Student: The target is a HEPN domain-containing protein from Bacteroidales: MRQENGSVRKLRELLDDKIAAVESVMRKGLESASTDYCRFFEWKAAYLYKGELLRGHYRLLRNKVGRTDDVEDLKRYFGDIARYHKERLASGRPAGSGAHPMADTCHALSLECSRQVLKDCLEFSRLLSIGQPEQDVKEENGQPVKHRTNGLKR

The starting binder is a nanobody, numbered sequentially: QVQLVESGGGLVQAGGSLRLSCAASGRTSIIRAMGWFRQAQGKEREFVATINFSDDITYYTNSVKGRFTISRDDATNTVYLQMNSLKPEDTAIYYCAAIGLDPNLNVDDESSYAYWGQGTQVTVSS

The predicted pose of the binder on its target:
Amino acid sequence: MRQENGSVRKLRELLDDKIAAVESVMRKGLESASTDYCRFFEWKAAYLYKGELLRGHYRLLRNKVGRTDDVEDLKRYFGDIARYHKERLASGRPAGSGAHPMADTCHALSLECSRQVLKDCLEFSRLLSIGQPEQDVKEENGQPVKHRTNGLKR
Amino acid sequence: QVQLVESGGGLVQAGGSLRLSCAASGRTSIIRAMGWFRQAQGKEREFVATINFSDDITYYTNSVKGRFTISRDDATNTVYLQMNSLKPEDTAIYYCAAIGLDPNLNVDDESSYAYWGQGTQVTVSS
Repeated sequence: MRQENGSVRKLRELLDDKIAAVESVMRKGLESASTDYCRFFEWKAAYLYKGELLRGHYRLLRNKVGRTDDVEDLKRYFGDIARYHKERLASGRPAGSGAHPMADTCHALSLECSRQVLKDCLEFSRLLSIGQPEQDVKEENGQPVKHRTNGLKR
Repeated sequence: QVQLVESGGGLVQAGGSLRLSCAASGRTSIIRAMGWFRQAQGKEREFVATINFSDDITYYTNSVKGRFTISRDDATNTVYLQMNSLKPEDTAIYYCAAIGLDPNLNVDDESSYAYWGQGTQVTVSS
């Protein structure tokens, strides 16, 4: 059994919890689609669209966090992601007009996801900073690499 | 902001193998998926294979399944396409492509890919 950095392990657990929460909400929303499509479209479809986007972002982050215990690499990674979303939110770029009937709505929902991911990445960086060297807790073992996760999946 | 550089192309006899590499540089943290398209002379560019960085799931066009394998090395931001049992119809310019943090992505849809390499020629002689 390979030792994990305590802060990185906690972050993996947090991301697993966030993914599970999004998937649970999406599953419940999808159950309603077959019974009243108009109400589903009015009240559920938008948050399912956001859920799909957010799940994709969390899975990307989780994949990166699962591959390394290097705290400084992870902090740089989250900083880069946060900067991307901060820039996207600041651009003021109008929605893609006329691409399809839902283009403006989809764009607005994607910006909501950008706000959430930006907030999360800043929080993740803070969590990793709390685990920095001056902190001496039970699991202060910042060891070299755990086993590699095999990335070859269908 | 993201640069993709292909390598590993060349001339090979039918039944042979080649391994293509695509090294990503620049702001590589924003890449969600990387893959390969190919364009034979006189034809439209077509999807070959992609790996999704969020779950490591791989996707292949039907004509290459079982013969081609896509893989990645996260440490070097490099994606590989191992091409086995090559056929003359695999002859094409192979382009590396990457999907950024764009919210609407379909891995087999060329329009989802924001970053493209210059291409590398693969020629399979019979």

Tutor: Every structure and binding outcome here comes from computation rather than experiment.

Student: The first variant changes the binder's Ser29 to Met in CDR1 and Ser54 to Tyr in CDR2. Ser29 touches the target's Tyr77 and hydrogen-bonds to Asp80, while Ser54 lies against Arg59 and Leu60. Is binding lower or higher?

Tutor: Lower, by prediction, so the starting design remains the baseline. Met29 reaches the target's Ile81 and Tyr54 its Gly56, but the hydrogen bond to Asp80 disappears. These sites may suit small side chains.

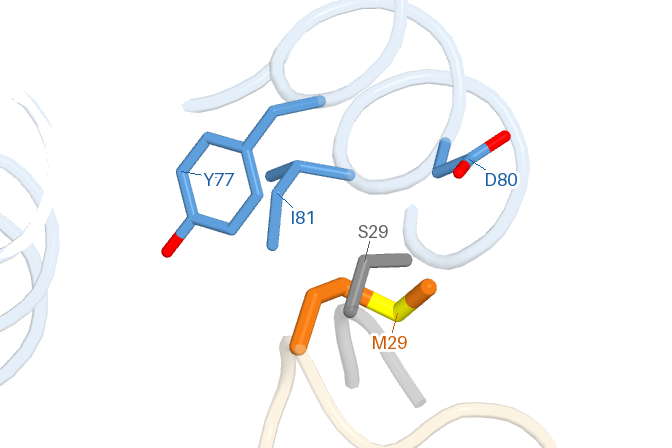
Ser29 to Met beside the target's Tyr77, Asp80 and Ile81, with the old side chain gray, the new one orange and target residues blue. Here and below, any dashes link polar atoms that lie close in one sampled model; the description keeps to bonds found in a majority of the models.

Student: What follows from Leu101 to Ser with Asn104 to Thr, in CDR3? Leu101 rests on the target's Tyr84, and Asn104 grazes its Tyr49.

Tutor: Probably much weaker engagement. No reliable bound arrangement emerges. Serine would give up leucine's hydrophobic contact with the ring, a plausible cause, though both changes could matter.

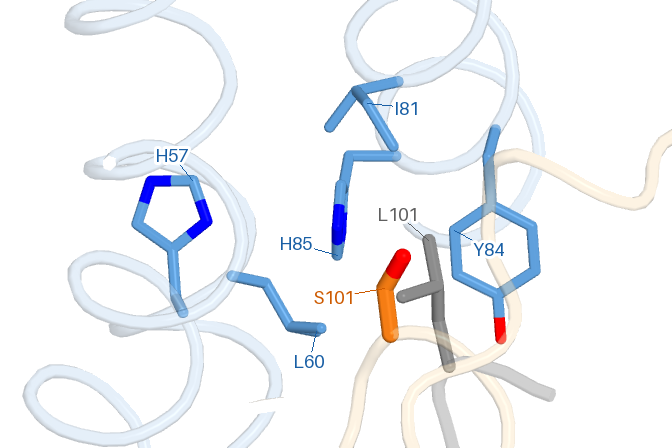
Leu101 to Ser among the target's His57, Leu60, Ile81, Tyr84 and His85.

Student: Is a variant with Asp56 to Gln and Leu101 to Val tighter or looser? Besides Leu101's contact with Tyr84, the binder's Asp56 hydrogen-bonds to the target's Asn63 and forms a salt bridge with Arg67.

Tutor: Far looser in the prediction, again without a dependable placement. Glutamine lacks the charge, and valine, though hydrophobic, may be too short.

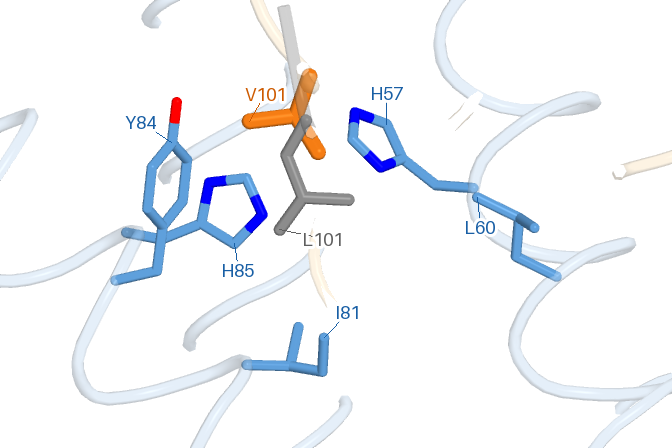
Leu101 to Val near the target's His57, Ile81 and Tyr84.

Student: Does binding fall or rise with Phe53 to Thr and Asp56 to Gly? The binder's Phe53 only brushes the target's Leu60 and Asn63, and Asp56 holds Asn63 and Arg67.

Tutor: It is predicted to fall sharply, leaving the binder's position uncertain. Removing both an aromatic ring and a carboxylate may leave CDR2 too little to hold on with.

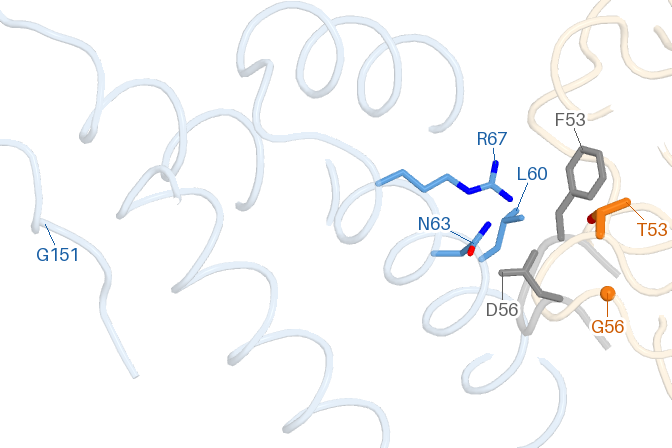
Phe53 to Thr and Asp56 to Gly near the target's Leu60, Asn63 and Arg67.

Student: What do you expect from Asp102 to Leu and Ala114 to Lys? The binder's Asp102 hardly meets the target's Tyr84, and Ala114 has no lasting contact.

Tutor: Probably stronger engagement, and this becomes the baseline. Leu102 nestles against the target's Leu53, His85, Cys113 and Ser114, while Lys114 merely skims Tyr84. That patch plausibly prefers a hydrocarbon to a charge that is costly to bury. The binder's Phe53 and Ser54 also gain backbone hydrogen bonds to Asn63. Ser29's bond to Asp80 and Asp56's bridge to Arg67 go, so neither appears essential.

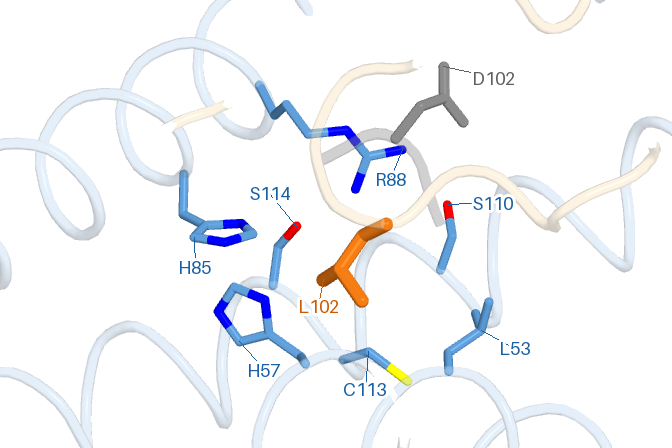
Asp102 to Leu near the target's Leu53, His85, Cys113 and Ser114, with the old binder laid onto the new pose.

Student: Do Ile30 to Leu and Leu101 to Trp tighten or loosen binding? Both residues touch the target's Tyr84, and Leu101 now also meets Ile81 and hydrogen-bonds to Tyr84 through the backbone.

Tutor: The predictions say they loosen it. Leu30 keeps its contact, and Trp101 spreads over the target's His57, His85, Arg88 and Cys113. But Leu102 loses His85 and Cys113, so the large ring may simply displace its neighbor.

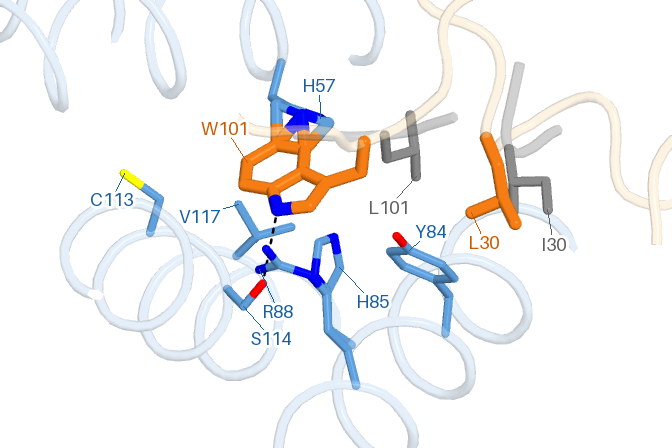
Leu101 to Trp and Ile30 to Leu with the target's His57, Tyr84, His85, Arg88 and Cys113.

Student: Is binding lower or higher after Gly100 to Ala and Asn106 to His? Gly100 just reaches the target's Tyr84, and Asn106 makes no stable contact.

Tutor: Higher, as computed, and both changes carry forward. Ala100 sits against Tyr84, while His106 still has no regular partner. The methyl group may fill a gap and stiffen CDR3, though its effect is not isolated.

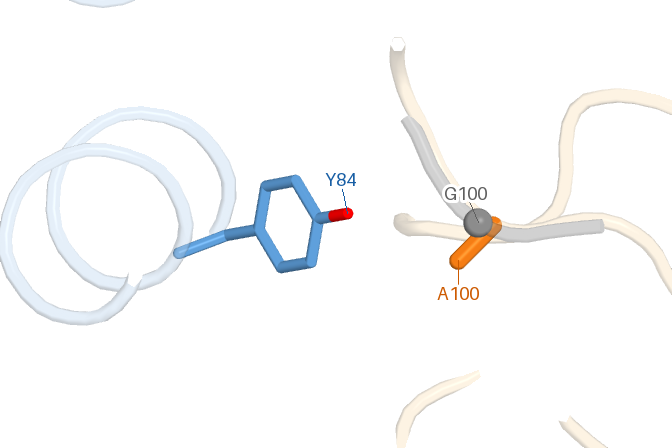
Gly100 to Ala beside the target's Tyr84.

Student: What is the consequence of Asp55 to Ala and Leu105 to Met? Asp55 grazes the target's Arg59, and Leu105 leans on its Glu52 and Leu53.

Tutor: Probably weaker engagement. Ala55 only brushes Asn63, Met105 finds no steady contact, and the binder's Arg27 slips off Tyr84. Losing leucine's packing, or a negative charge near Arg59, could explain it.

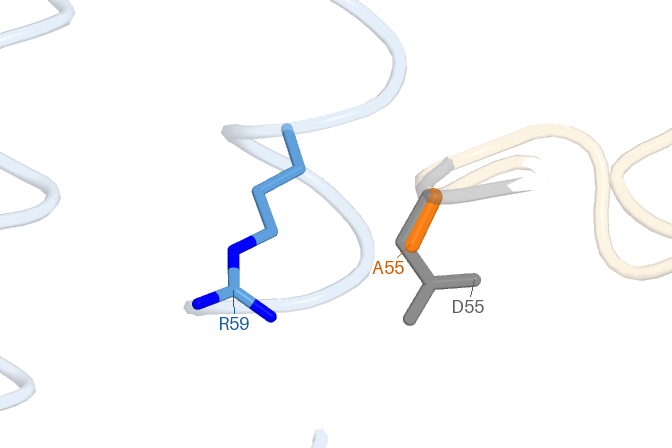
Asp55 to Ala beside the target's Arg59.

Student: Is Ile30 to Leu with Ser54 to Trp tighter or looser than the baseline? Ile30 touches the target's Tyr84, while Ser54 fits against its Gly56 and Leu60, with a backbone bond to Asn63.

Tutor: Much looser, according to the model. Leu30 stays on Tyr84 and Trp54 lies on Arg59 and Leu60, but both CDR2 backbone bonds to Asn63 vanish. As with tyrosine earlier, a bulky residue 54 may keep the loop from sitting close to the helix.

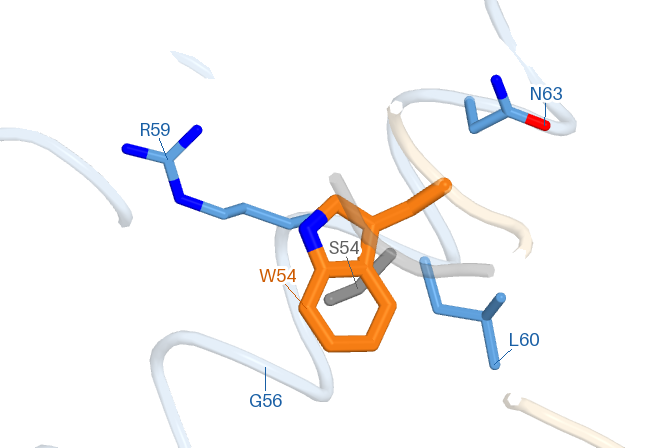
Ser54 to Trp with the target's Gly56, Arg59, Leu60 and Asn63.

Student: Does binding drop or climb with Arg27 to Trp and Ser29 to Gly? Arg27 bridges to the target's Glu87, hydrogen-bonds to Asp80's backbone and lies on Tyr84, though close to the positive Arg83. Ser29 touches Tyr77.

Tutor: It drops in the prediction. Trp27 covers those same residues without the salt bridge or hydrogen bond, and Gly29 keeps only faint contact. Packing alone apparently cannot replace the polar interactions.

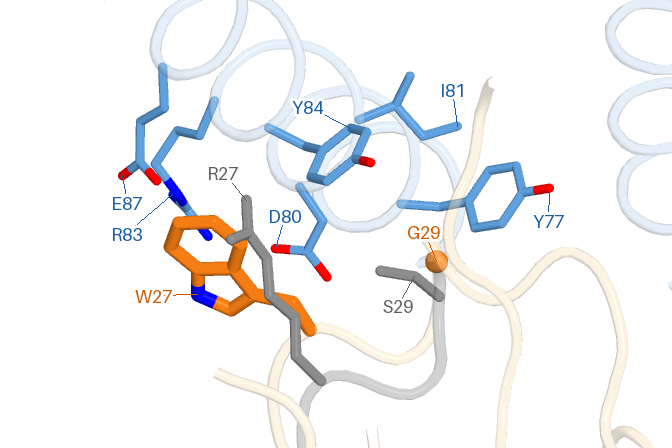
Arg27 to Trp and Ser29 to Gly with the target's Tyr77, Asp80, Arg83, Tyr84 and Glu87.

Student: What should happen with Ser29 to Arg and Arg32 to Val? Ser29 rests on the target's Tyr77, and Arg32 skims its Leu53 and Leu60.

Tutor: Probably far weaker engagement. Arg29 forms salt bridges with Asp73 and Asp80, though near the target's Arg76, and Val32 meets Leu60. Yet Phe53 loses its bond to Asn63, and Leu101 its contact with His57. The new bridges may come at the cost of the overall fit.

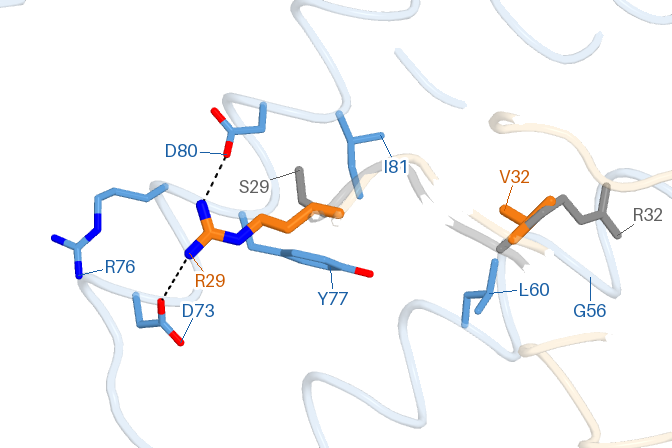
Ser29 to Arg and Arg32 to Val with the target's Leu60, Asp73, Arg76, Tyr77 and Asp80.

Student: Do Ala33 to Gly and Asn104 to Gly make a tighter or looser binder? Neither residue consistently touches the target.

Tutor: Neither; predicted affinity about matches the baseline, which stays. Gly33 makes no contact, and Gly104 grazes the target's Tyr49 and Leu53. Arg27 and Ser29 gain polar links to Asp80 while Ala100 leaves Tyr84, shifts that may cancel.

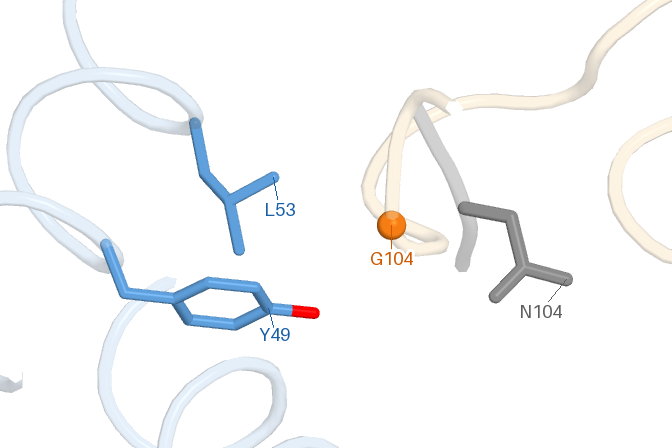
Asn104 to Gly near the target's Tyr49 and Leu53.

Student: Is binding lower or higher with Arg32 to Tyr and Ala33 to Gly? Arg32 lightly touches the target's Leu53 and Leu60, and Ala33 has no partner.

Tutor: Predicted binding is higher, making this the baseline. Tyr32 settles on the target's Gly56, where the absence of a side chain leaves room for a flat ring. Arg27 gains a salt bridge and Ser29 a hydrogen bond to Asp80, and Leu102 reaches Arg88. Gly33, still without contact, also appeared in the previous, neutral variant, so tyrosine is the likelier contributor.

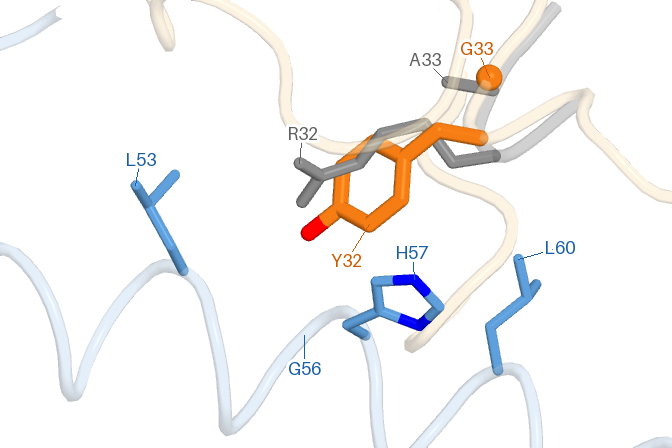
Arg32 to Tyr and Ala33 to Gly near the target's Leu53, Gly56, His57 and Leu60.

Student: What comes of Pro103 to Tyr and Lys114 to Met? Pro103 brushes the target's Leu53, and Lys114 its Tyr84.

Tutor: Probably weaker engagement. Tyr103 gains nothing, Met114 loses contact, and those new links from Arg27 and Ser29 to Asp80 disappear. The local contacts don't explain this, though proline may help shape CDR3.

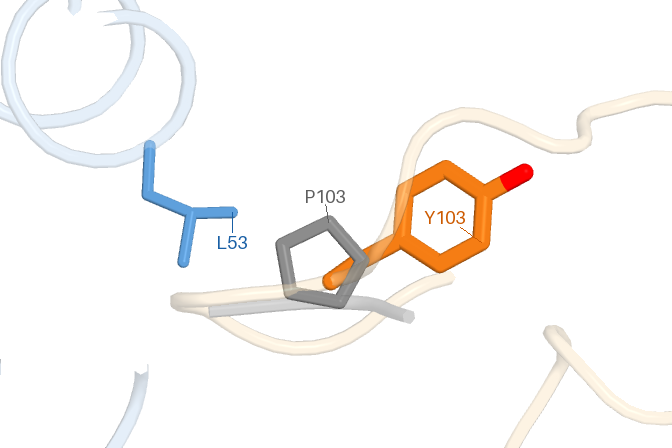
Pro103 to Tyr beside the target's Leu53.

Student: Is Arg27 to Gly with Asp55 to Ile tighter or looser? Arg27 now bridges the target's Asp80 and Glu87 and lies on Tyr84, while Asp55 grazes Arg59.

Tutor: Much looser, by computation. Gly27 has no steady contact, and Ile55 packing against Arg59 does not compensate. Together with the Trp27 variant, this suggests that the acidic pair favors a long, positive side chain.

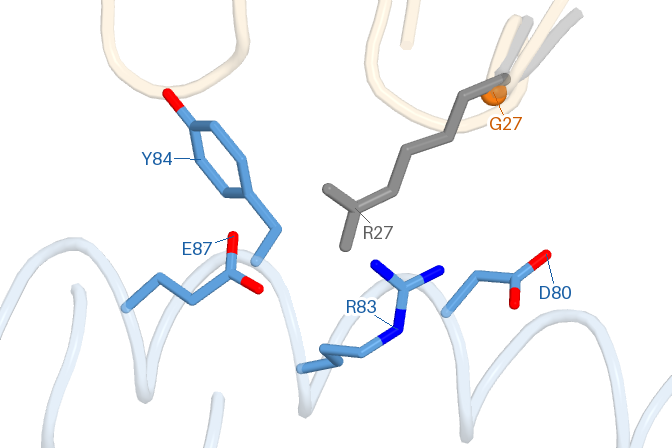
Arg27 to Gly with the target's Asp80, Arg83, Tyr84 and Glu87.

Student: Does binding go down or up with Ala100 to Val and Leu102 to Gln? Ala100 touches the target's Tyr84, and Leu102 its His57, His85, Arg88, Cys113 and Ser114.

Tutor: Neither; the prediction is essentially unchanged, and the baseline stands. Val100 stays on Tyr84, but Gln102 only skims Tyr84 and Arg88. Either valine offsets the loss, or removing aspartate's charge mattered more than adding leucine's packing.

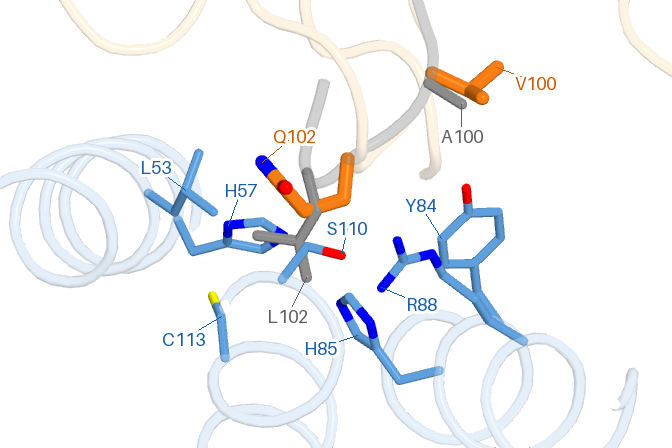
Leu102 to Gln and Ala100 to Val with the target's His57, Tyr84, His85, Arg88 and Cys113.

Student: What would you predict for Tyr32 to Phe and Ala100 to Pro? Tyr32 lies on the target's Gly56, and Ala100 on its Tyr84.

Tutor: Probably no change in engagement, so neither is kept. Both contacts persist, suggesting that position 32 can do without the hydroxyl and that position 100 accepts various compact nonpolar residues.

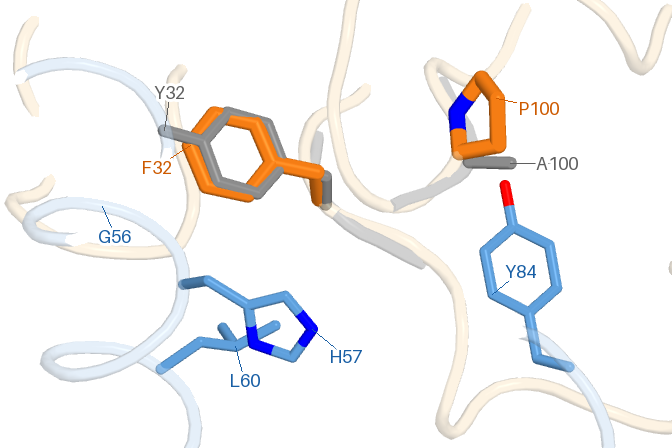
Tyr32 to Phe and Ala100 to Pro near the target's Gly56 and Tyr84.

Student: Do Phe53 to Tyr and Leu101 to His tighten or loosen binding? Phe53 has its backbone bond to the target's Asn63, and Leu101 sits among His57, Ile81 and Tyr84.

Tutor: They are predicted to loosen it. Tyr53 keeps the bond, and His101 hydrogen-bonds to the target's His57 and His85. However, Leu102 loses His57 and Arg88, and Arg27 its bridge to Asp80. Like tryptophan, histidine may disturb its neighbors, and burying a polar ring has a cost.

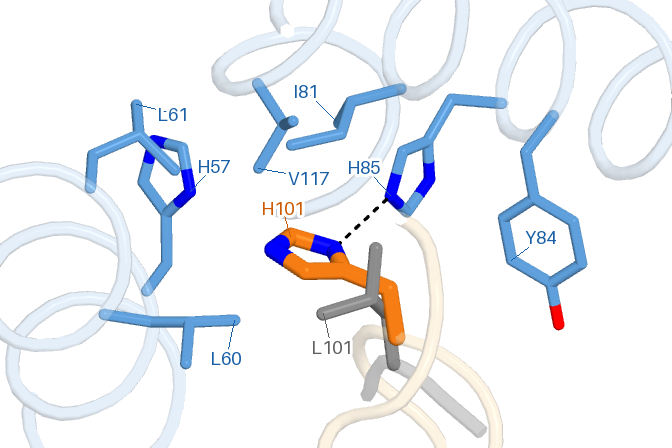
Leu101 to His among the target's His57, Ile81, Tyr84, His85 and Val117.

Student: Which design is best overall?

Tutor: The one carrying Arg32 to Tyr, Ala33 to Gly, Gly100 to Ala, Asp102 to Leu, Asn106 to His and Ala114 to Lys. It is predicted to bind far better than the start, with a confidently modelled interface.

Its sequence is: QVQLVESGGGLVQAGGSLRLSCAASGRTSIIYGMGWFRQAQGKEREFVATINFSDDITYYTNSVKGRFTISRDDATNTVYLQMNSLKPEDTAIYYCAAIALLPNLHVDDESSYKYWGQGTQVTVSS

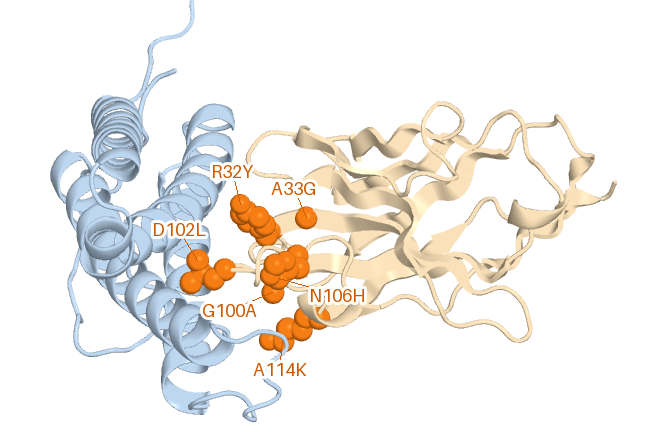
The whole final complex, with the target pale blue, the binder pale orange and side chains that differ from the start as orange spheres.

Student: What does this target want from a binder?

Tutor: The predictions favor nonpolar contact around the target's Tyr84, supplied by the binder's Ile30, a compact residue at 100, and Leu101. They favor an uncharged residue at 102, toward the target's His85 and Cys113, and Leu105 against its Leu53. In CDR1 they favor Arg27 between the target's Asp80 and Glu87, Ser29 beside Asp80, and an aromatic ring at 32 over Gly56. In CDR2, a small residue 54 seems to let the backbone reach the target's Asn63.

They disfavor bulk at 29 or 54, shorter side chains or rings at 101, and loss of the charge at 27. Because the changes came in pairs, these preferences remain inferences, but added contacts repeatedly fail to improve predicted binding when existing ones are lost.